The target is the protein GrpE from Pseudomonadota: MTEENRPQPDQPELTVTSESSVQETGENKARTPEQEGEAMPSLEQLLKKAELDAAEHYDAWLRAKAEGENIRKRAQMDVTNAHKYAIENFSTELLSVMDSLEAALAVENATVENFKSGMELTLKQLTATFAKFNIKQLSPQGEKFDPHLHQAMCMVESELPHNTVVQVMQKGYVLNDRVIRPALVSVSKGKES

The starting binder is a nanobody, numbered sequentially along its chain: EVQLLESGGGEVQPGGSLRLSCAASGFIVIFSLMSWYRQAPGKQREWVSHIDVGGTTSYAESVKGRFTISRDNAKNTLYLQMSSLRAEDTAVYYCARIDAGARGMDFVWGQGTLVTVKP

The predicted pose of the binder on its target:
Amino acid sequence: MTEENRPQPDQPELTVTSESSVQETGENKARTPEQEGEAMPSLEQLLKKAELDAAEHYDAWLRAKAEGENIRKRAQMDVTNAHKYAIENFSTELLSVMDSLEAALAVENATVENFKSGMELTLKQLTATFAKFNIKQLSPQGEKFDPHLHQAMCMVESELPHNTVVQVMQKGYVLNDRVIRPALVSVSKGKES
Amino acid sequence: EVQLLESGGGEVQPGGSLRLSCAASGFIVIFSLMSWYRQAPGKQREWVSHIDVGGTTSYAESVKGRFTISRDNAKNTLYLQMSSLRAEDTAVYYCARIDAGARGMDFVWGQGTLVTVKP
């Protein structure tokens, strides 16, 4: 058996010490409130109460420790599951986009207009999904170049002011506050002089 | 797998013309940002021209008016028509597909085709 955390100090040495002196003994200096009525507990009674109280606290500690461990295990599992299934909701929303694309490709005798309409509808579905998951498009034509959001491919002479985005060659995307892909742009040199 | 294969390089006299081709496989050229770069001996690779998904073209100042970038959907091929060639156009010409990546531009390069303009 492992040793008890609650050493039952079966050692009566607690019981032993000067209890007898407790006939007390006149150390009256104490400003202890007098207990009325009942006989004073013996040292043996005080020890037994202390032992019972210790046992009760130990049991309570064991229950709290077990509860704490269960909470910790649950929290660890929740974190593990969150990582494992982080993309579940997004992936589920993308299934409708996949279905729309597959349906469009399966249409027999579709005209170019039919395909364009299907592609436009599917693009709207995807755009709505991105908005729902806080993914924002960057298409900064005509805006000031921002190296945190944009990546310059080349500098071109242009009527636009220096450091202005002339052309967006590939759109960028931001998830919440994190740039997933910068917008790939050409930037104005201004007019040559 | 994505591959780019340039052809059409060779030797030409000043003022001559060449047409470079870049056959692509594994992706669709007209849905991609396509570009030509060149590297002269002892120099860094430099941008020559690009054509974006919408078909908008742009050219380096040194080649503007002499070079024309184009693409052919049926052949899935990018072209660079070069005319009025000069000695300074001598270089290895590379076809590239360009995407923006999280840390910078991602390039898929061809192996290059040599253009030599000789007096």

All structures and outcomes described here are a model's predictions, plausible but untested by experiment.

In the starting binder, L33 in CDR1 rests on target M169 and I98 in CDR3 on target M153, while S35 and G101 graze target M153 and P182, respectively. Is L33->F/S35->P/I98->R/G101->L positive, negative, or null for affinity?

Negative, the model predicts, so the starting design remains the parent sequence, on which the next trial builds. The variant has no reliable placement on the target, and no single swap can be blamed.

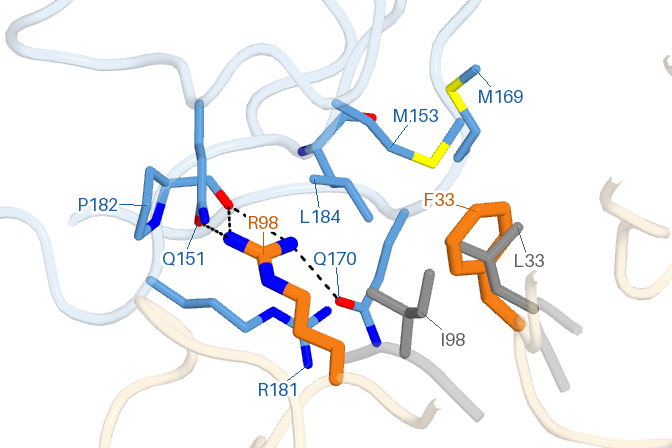
Binder swaps I98->R/L33->F are shown near target M153, M169 and L184, with old side chains gray, new ones orange and target residues blue. Each close-up shows one of several predicted models, with close polar atoms joined by dashes; only those that persist from model to model count as bonds in the text.

Binder S58, in CDR2, only brushes target V156. Does the S58->F variant retain, exceed, or fall short of the binding of the parent sequence?

It is predicted to fall short. The model cannot place it with confidence, so contacts do not explain the loss.

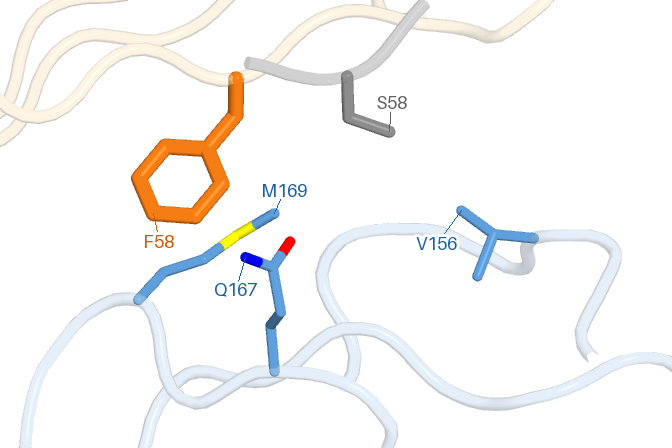
Binder swap S58->F is shown with target V156, Q167 and M169.

Binder L33 lies against target M169. Will L33->F alone let the binder engage the target more strongly?

No, far less strongly, by prediction. No dependable complex emerges; perhaps the ring cannot fit where leucine does.

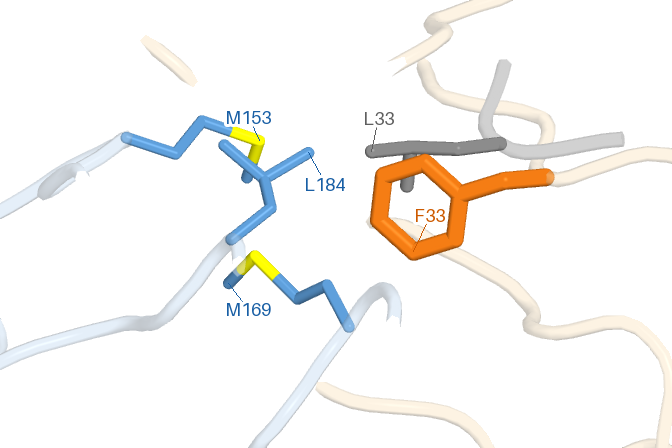
Binder swap L33->F is shown with target M153, M169 and L184.

Binder M105, in CDR3, contacts target Q151, M153 and L184, and its backbone hydrogen-bonds to Q151. How does M105->I rate for affinity?

Null, most likely, in the model, and the swap is not kept. Isoleucine holds on to target Q151 and L184 but loses M153 and the hydrogen bond, which suggests some latitude here.

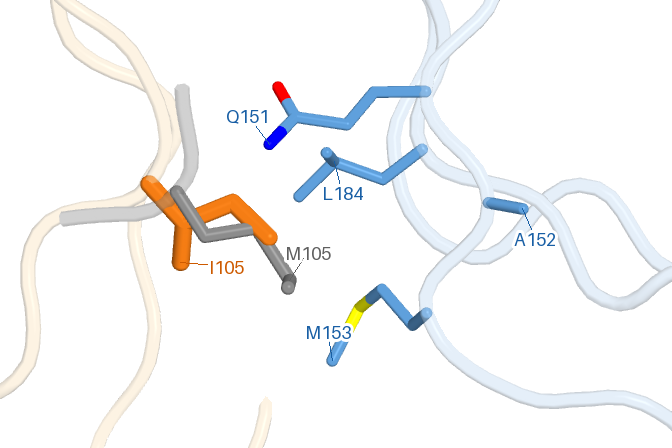
Binder swap M105->I is shown with target Q151, M153 and L184.

Binder A102, in CDR3, skims target I180 and P182. Does A102->W retain, exceed, or fall short of the parent sequence's binding?

It is predicted to retain it, and alanine stays. Tryptophan only grazes target I180, although binder A100 gains contact with target P182. The large ring apparently finds little surface to cover.

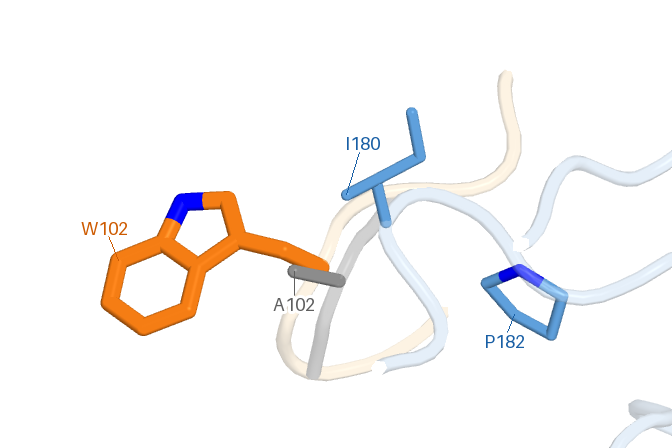
Binder swap A102->W is shown with target I180 and P182.

Will L33->M, which puts an unbranched chain in place of the binder leucine touching target M169, strengthen engagement?

No, predicted binding is much weaker, with no trustworthy arrangement of the complex. Since phenylalanine also fares badly, hydrophobic character alone seems insufficient at this position.

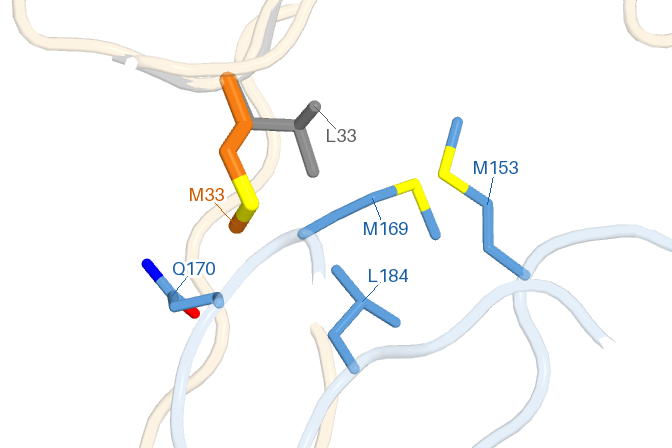
Binder swap L33->M is overlaid on the parent sequence's pose, with target M153, M169, Q170 and L184.

Binder S35, in CDR1, lightly touches target M153. Is S35->D positive, negative, or null for affinity?

Strongly negative, the model predicts, and it finds no convincing binding mode. A plausible cause is the cost of burying a charge beside the target's nonpolar methionine.

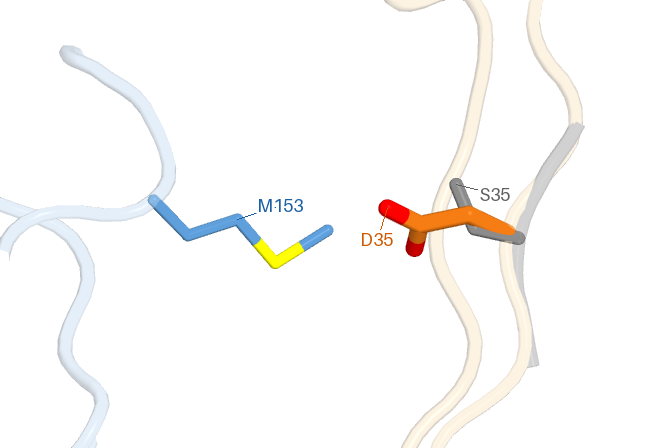
Binder swap S35->D is overlaid on the parent sequence's pose, beside target M153.

Binder L33 contacts target M169, V53 in CDR2 has no steady partner, and S58 and G101 brush target V156 and P182, respectively. Does L33->Q/V53->T/S58->F/G101->D retain, exceed, or fall short of the parent sequence's binding?

It is predicted to exceed it and becomes the parent sequence. Binder Q33 meets target Q170, and F58 lies across target Q167 and M169. Binder T53 has no lasting contact, and D101 grazes target I180 and P182. Elsewhere, framework Y37 hydrogen-bonds to the backbone of target M153, framework W47 reaches target M169, and I98 reaches target L184. Binder H50 and A100 lose their hydrogen bonds to target Q167 and Q170, while E61 no longer sits near the like charge of target E157.

No one swap earns the credit. Because S58->F is unfavorable alone, its effect seems to depend on context: removing binder L33 may let the aromatic residues settle around target M169.

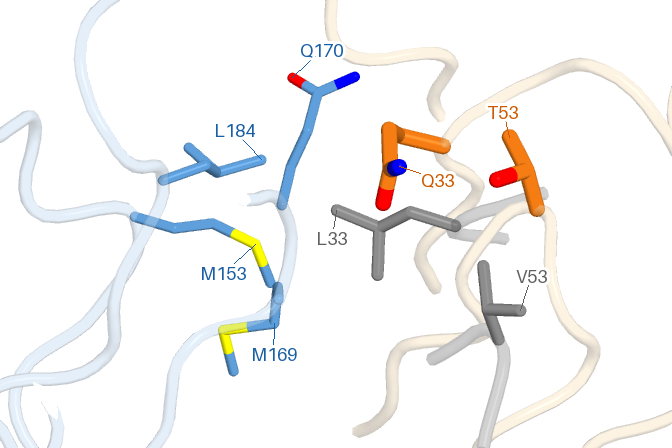
Binder swaps L33->Q/V53->T are shown with target M153, M169, Q170 and L184.

Binder F58 now covers target Q167 and M169. Will F58->T let the binder engage more strongly?

No, it is expected to bind far less strongly, and its placement becomes uncertain. Threonine is probably too small to replace the ring's broad contact.

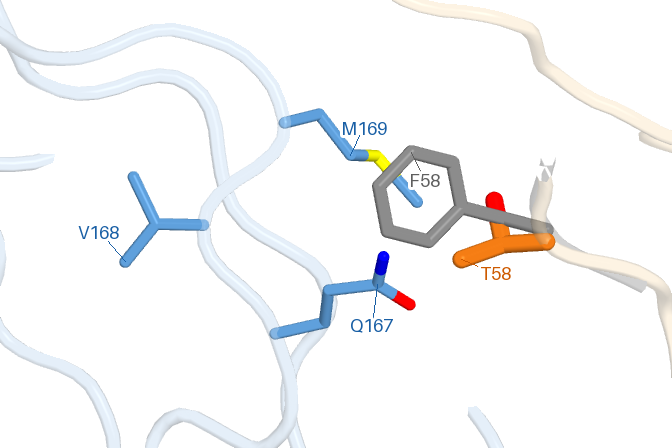
Binder swap F58->T is shown with target Q167, V168 and M169.

Binder D52, in CDR2, makes only glancing contact with target M169. How does D52->N rate for affinity?

Positive, by prediction, and the swap is carried forward. Asparagine hydrogen-bonds to the backbone of target M169, and binder Q33 gains contact with target L184. Unlike aspartate, the similarly sized amide is neutral and can donate a hydrogen bond, which likely suits the backbone of this target strand.

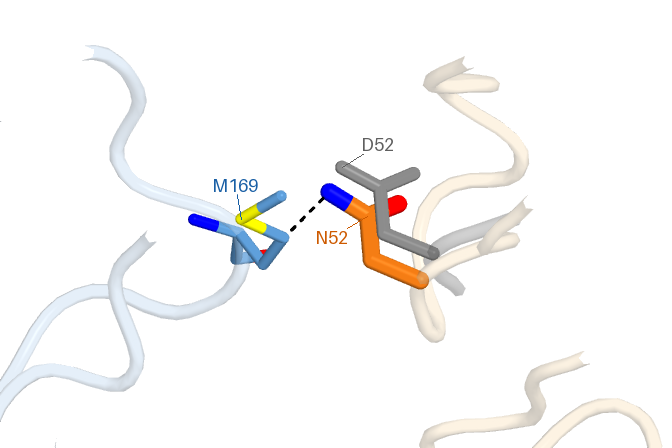
Binder swap D52->N is shown with target M169.

Binder A100, in CDR3, sits against target Q151. Does A100->V retain, exceed, or fall short of the parent sequence's binding?

It exceeds it in the model, and valine joins the parent sequence. It nestles against target P182 and L184, while binder A102 now contacts target I180 and forms a backbone-to-backbone hydrogen bond with it. A compact branched group on this nonpolar patch probably helps seat the loop.

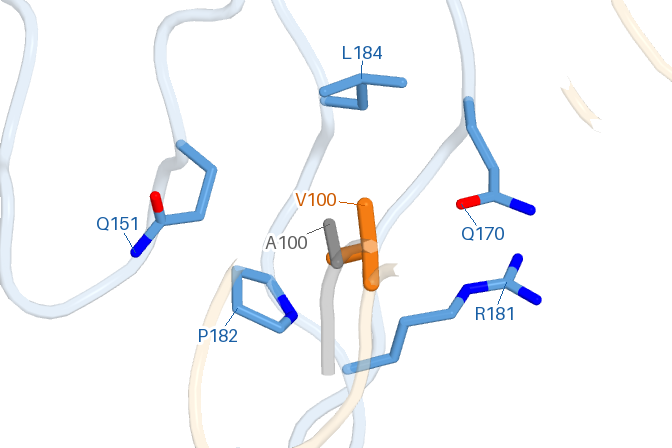
Binder swap A100->V is shown with target Q151, P182 and L184.

Binder S35 still just brushes target M153. Will S35->T strengthen engagement?

No, predicted binding is about the same, and serine stays. Threonine touches target M153 just as lightly, and binder M105 loses contact with target A152. A small neutral side chain seems tolerable here.

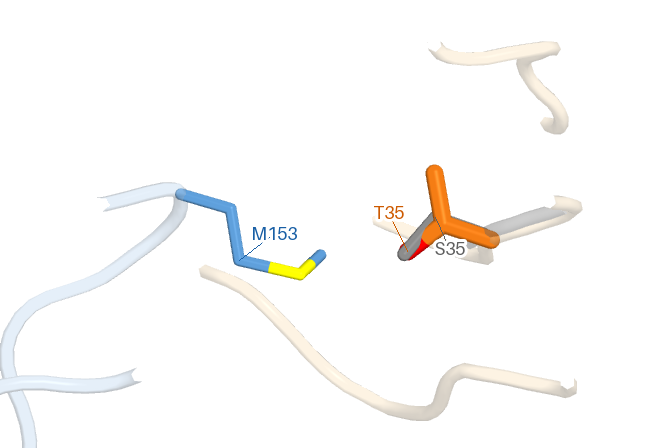
Binder swap S35->T is shown with target M153.

Binder I98 spans target M153 and L184. Is I98->L positive, negative, or null for affinity?

Negative, according to the model. Leucine keeps target M153 but loses L184, and binder M105 slips off target A152. The two side chains are equal in size, so the position of the branch probably matters.

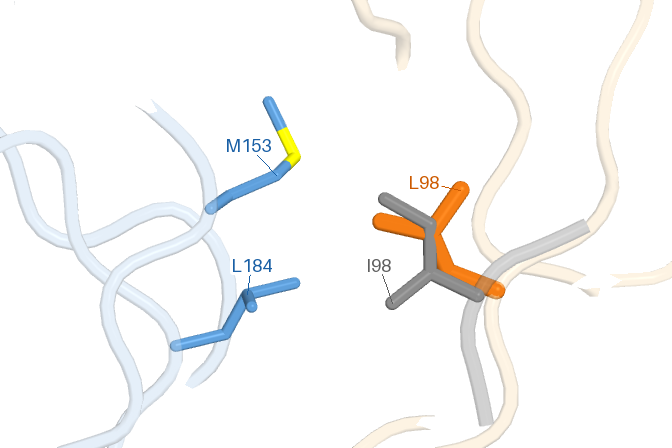
Binder swap I98->L is shown with target M153 and L184.

In the binder's CDR2, H50 contacts target M153 and M169, N52 bonds to the M169 backbone, and F58 covers target Q167 and M169; in CDR3, V100 meets target P182 and L184. Does H50->L/N52->L/F58->Y/V100->M retain, exceed, or fall short of the parent sequence's binding?

It is predicted to retain it, and the parent sequence stands. Binder L50 keeps only target M153, L52 meets target Q170, and M100 touches target Q151, R181 and P182. Binder Y58 preserves the ring's contacts and hydrogen-bonds to the target M169 backbone, perhaps making up for the bond lost with N52. Binder Q33 trades packing for a hydrogen bond with target Q170, Y37 loses its hydrogen bond, and W47 loses target V156. Gains and losses may cancel.

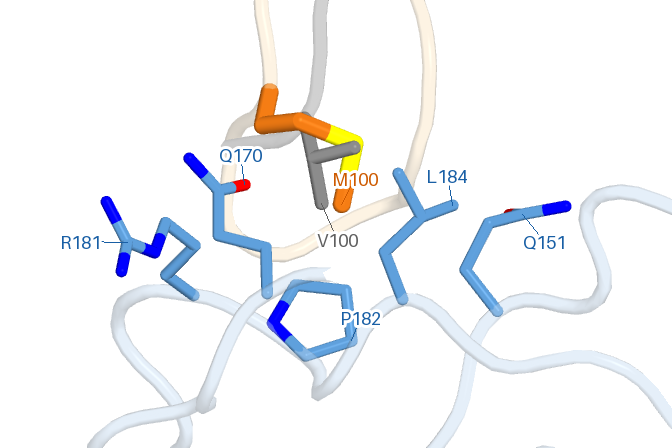
Binder swap V100->M is shown with target Q151, R181, P182 and L184.

Binder N52 and F58 both engage target M169, with F58 also on target Q167. Binder V100 rests on target P182 and L184, and D101 skims target I180, R181 and P182. Will N52->D/F58->S/V100->A/D101->T let the binder engage more strongly?

No, far less strongly, the model predicts. Binder D52 hydrogen-bonds to target Q167, the A100 backbone to target Q170, and Q33 to the target M169 backbone, but S58 and T101 make only faint contacts. Binder Y37 loses its hydrogen bond, W47 loses target M169, I98 loses target L184, and E61 again approaches target E157. Three swaps restore starting residues, and the new polar contacts apparently cannot repay the lost packing.

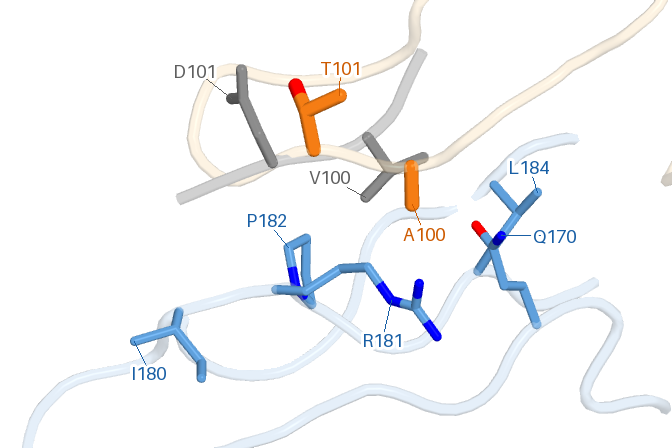
Binder swaps V100->A/D101->T are shown with target Q170, I180, R181, P182 and L184.

Binder V100 sits on target P182 and L184. How does V100->L rate for affinity?

Negative, by prediction. Leucine keeps both partners and adds target Q151 and R181, but binder I98 loses target L184 and M105 loses target A152. The extra bulk may displace its neighbors in the loop.

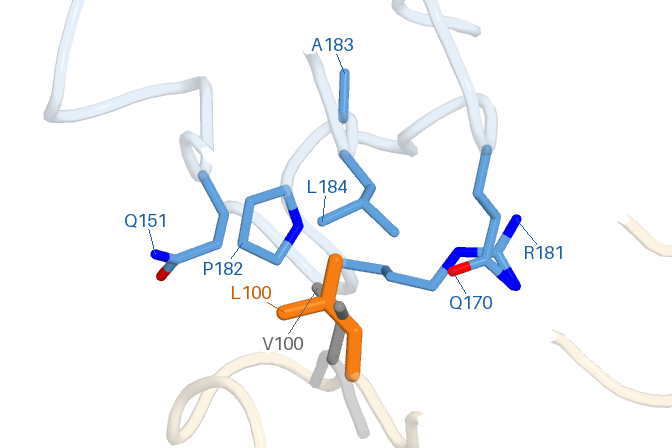
Binder swap V100->L is shown with target Q151, R181, P182 and L184.

Binder Q33 contacts target Q170 and L184, G54 in CDR2 has no steady partner, V100 meets target P182 and L184, and D101 grazes target I180 through P182. Does Q33->L/G54->A/V100->A/D101->T retain, exceed, or fall short of the parent sequence's binding?

It is predicted to fall far short, with no reliable complex to inspect. Undoing the favorable valine swap probably contributes, but the four effects cannot be separated.

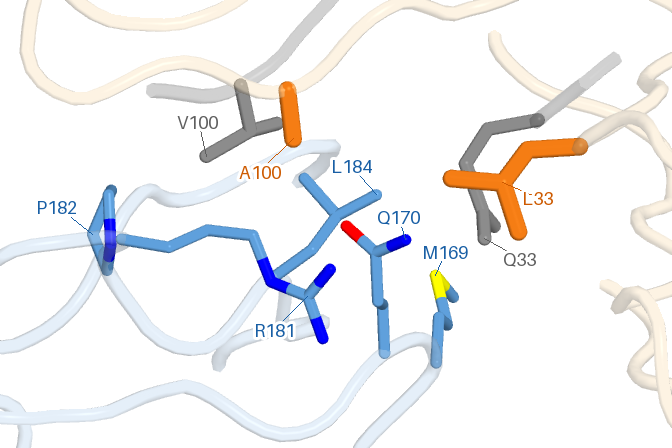
Binder swaps V100->A/Q33->L are shown with target M169, Q170, P182 and L184.

The best design carries L33->Q/D52->N/V53->T/S58->F/A100->V/G101->D. It is predicted to bind far better than the start, with moderate confidence in the modelled interface. Its sequence is: EVQLLESGGGEVQPGGSLRLSCAASGFIVIFSQMSWYRQAPGKQREWVSHINTGGTTFYAESVKGRFTISRDNAKNTLYLQMSSLRAEDTAVYYCARIDVDARGMDFVWGQGTLVTVKP

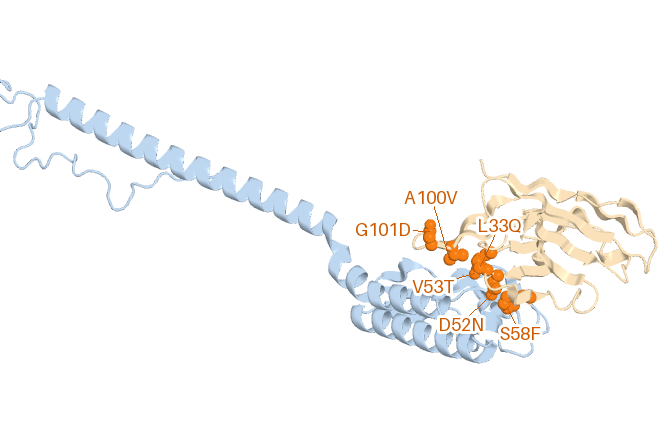
The final complex is shown with the target pale blue, the binder pale orange and the side chains that differ from the start as orange spheres.

The predictions favor a binder that covers the target's nonpolar M153, M169, P182 and L184 while hydrogen-bonding to the backbone of nearby strands. Around the two methionines, this means keeping binder Y37, W47 and H50, with a neutral amide at 52 and an aromatic ring at 58. The ring is favored in designs that also carry Q33, T53 and D101, though not as a lone swap. In CDR3, the model prefers isoleucine at 98 and valine at 100, with the A102 backbone paired to target I180.

Binder positions 102 and 105 each tolerate the one swap tried in the starting design, without gain. The predictions argue against aspartate at 35, phenylalanine or methionine at 33, leucine at 98 or 100, and shrinking the ring at 58 once it is seated on target M169.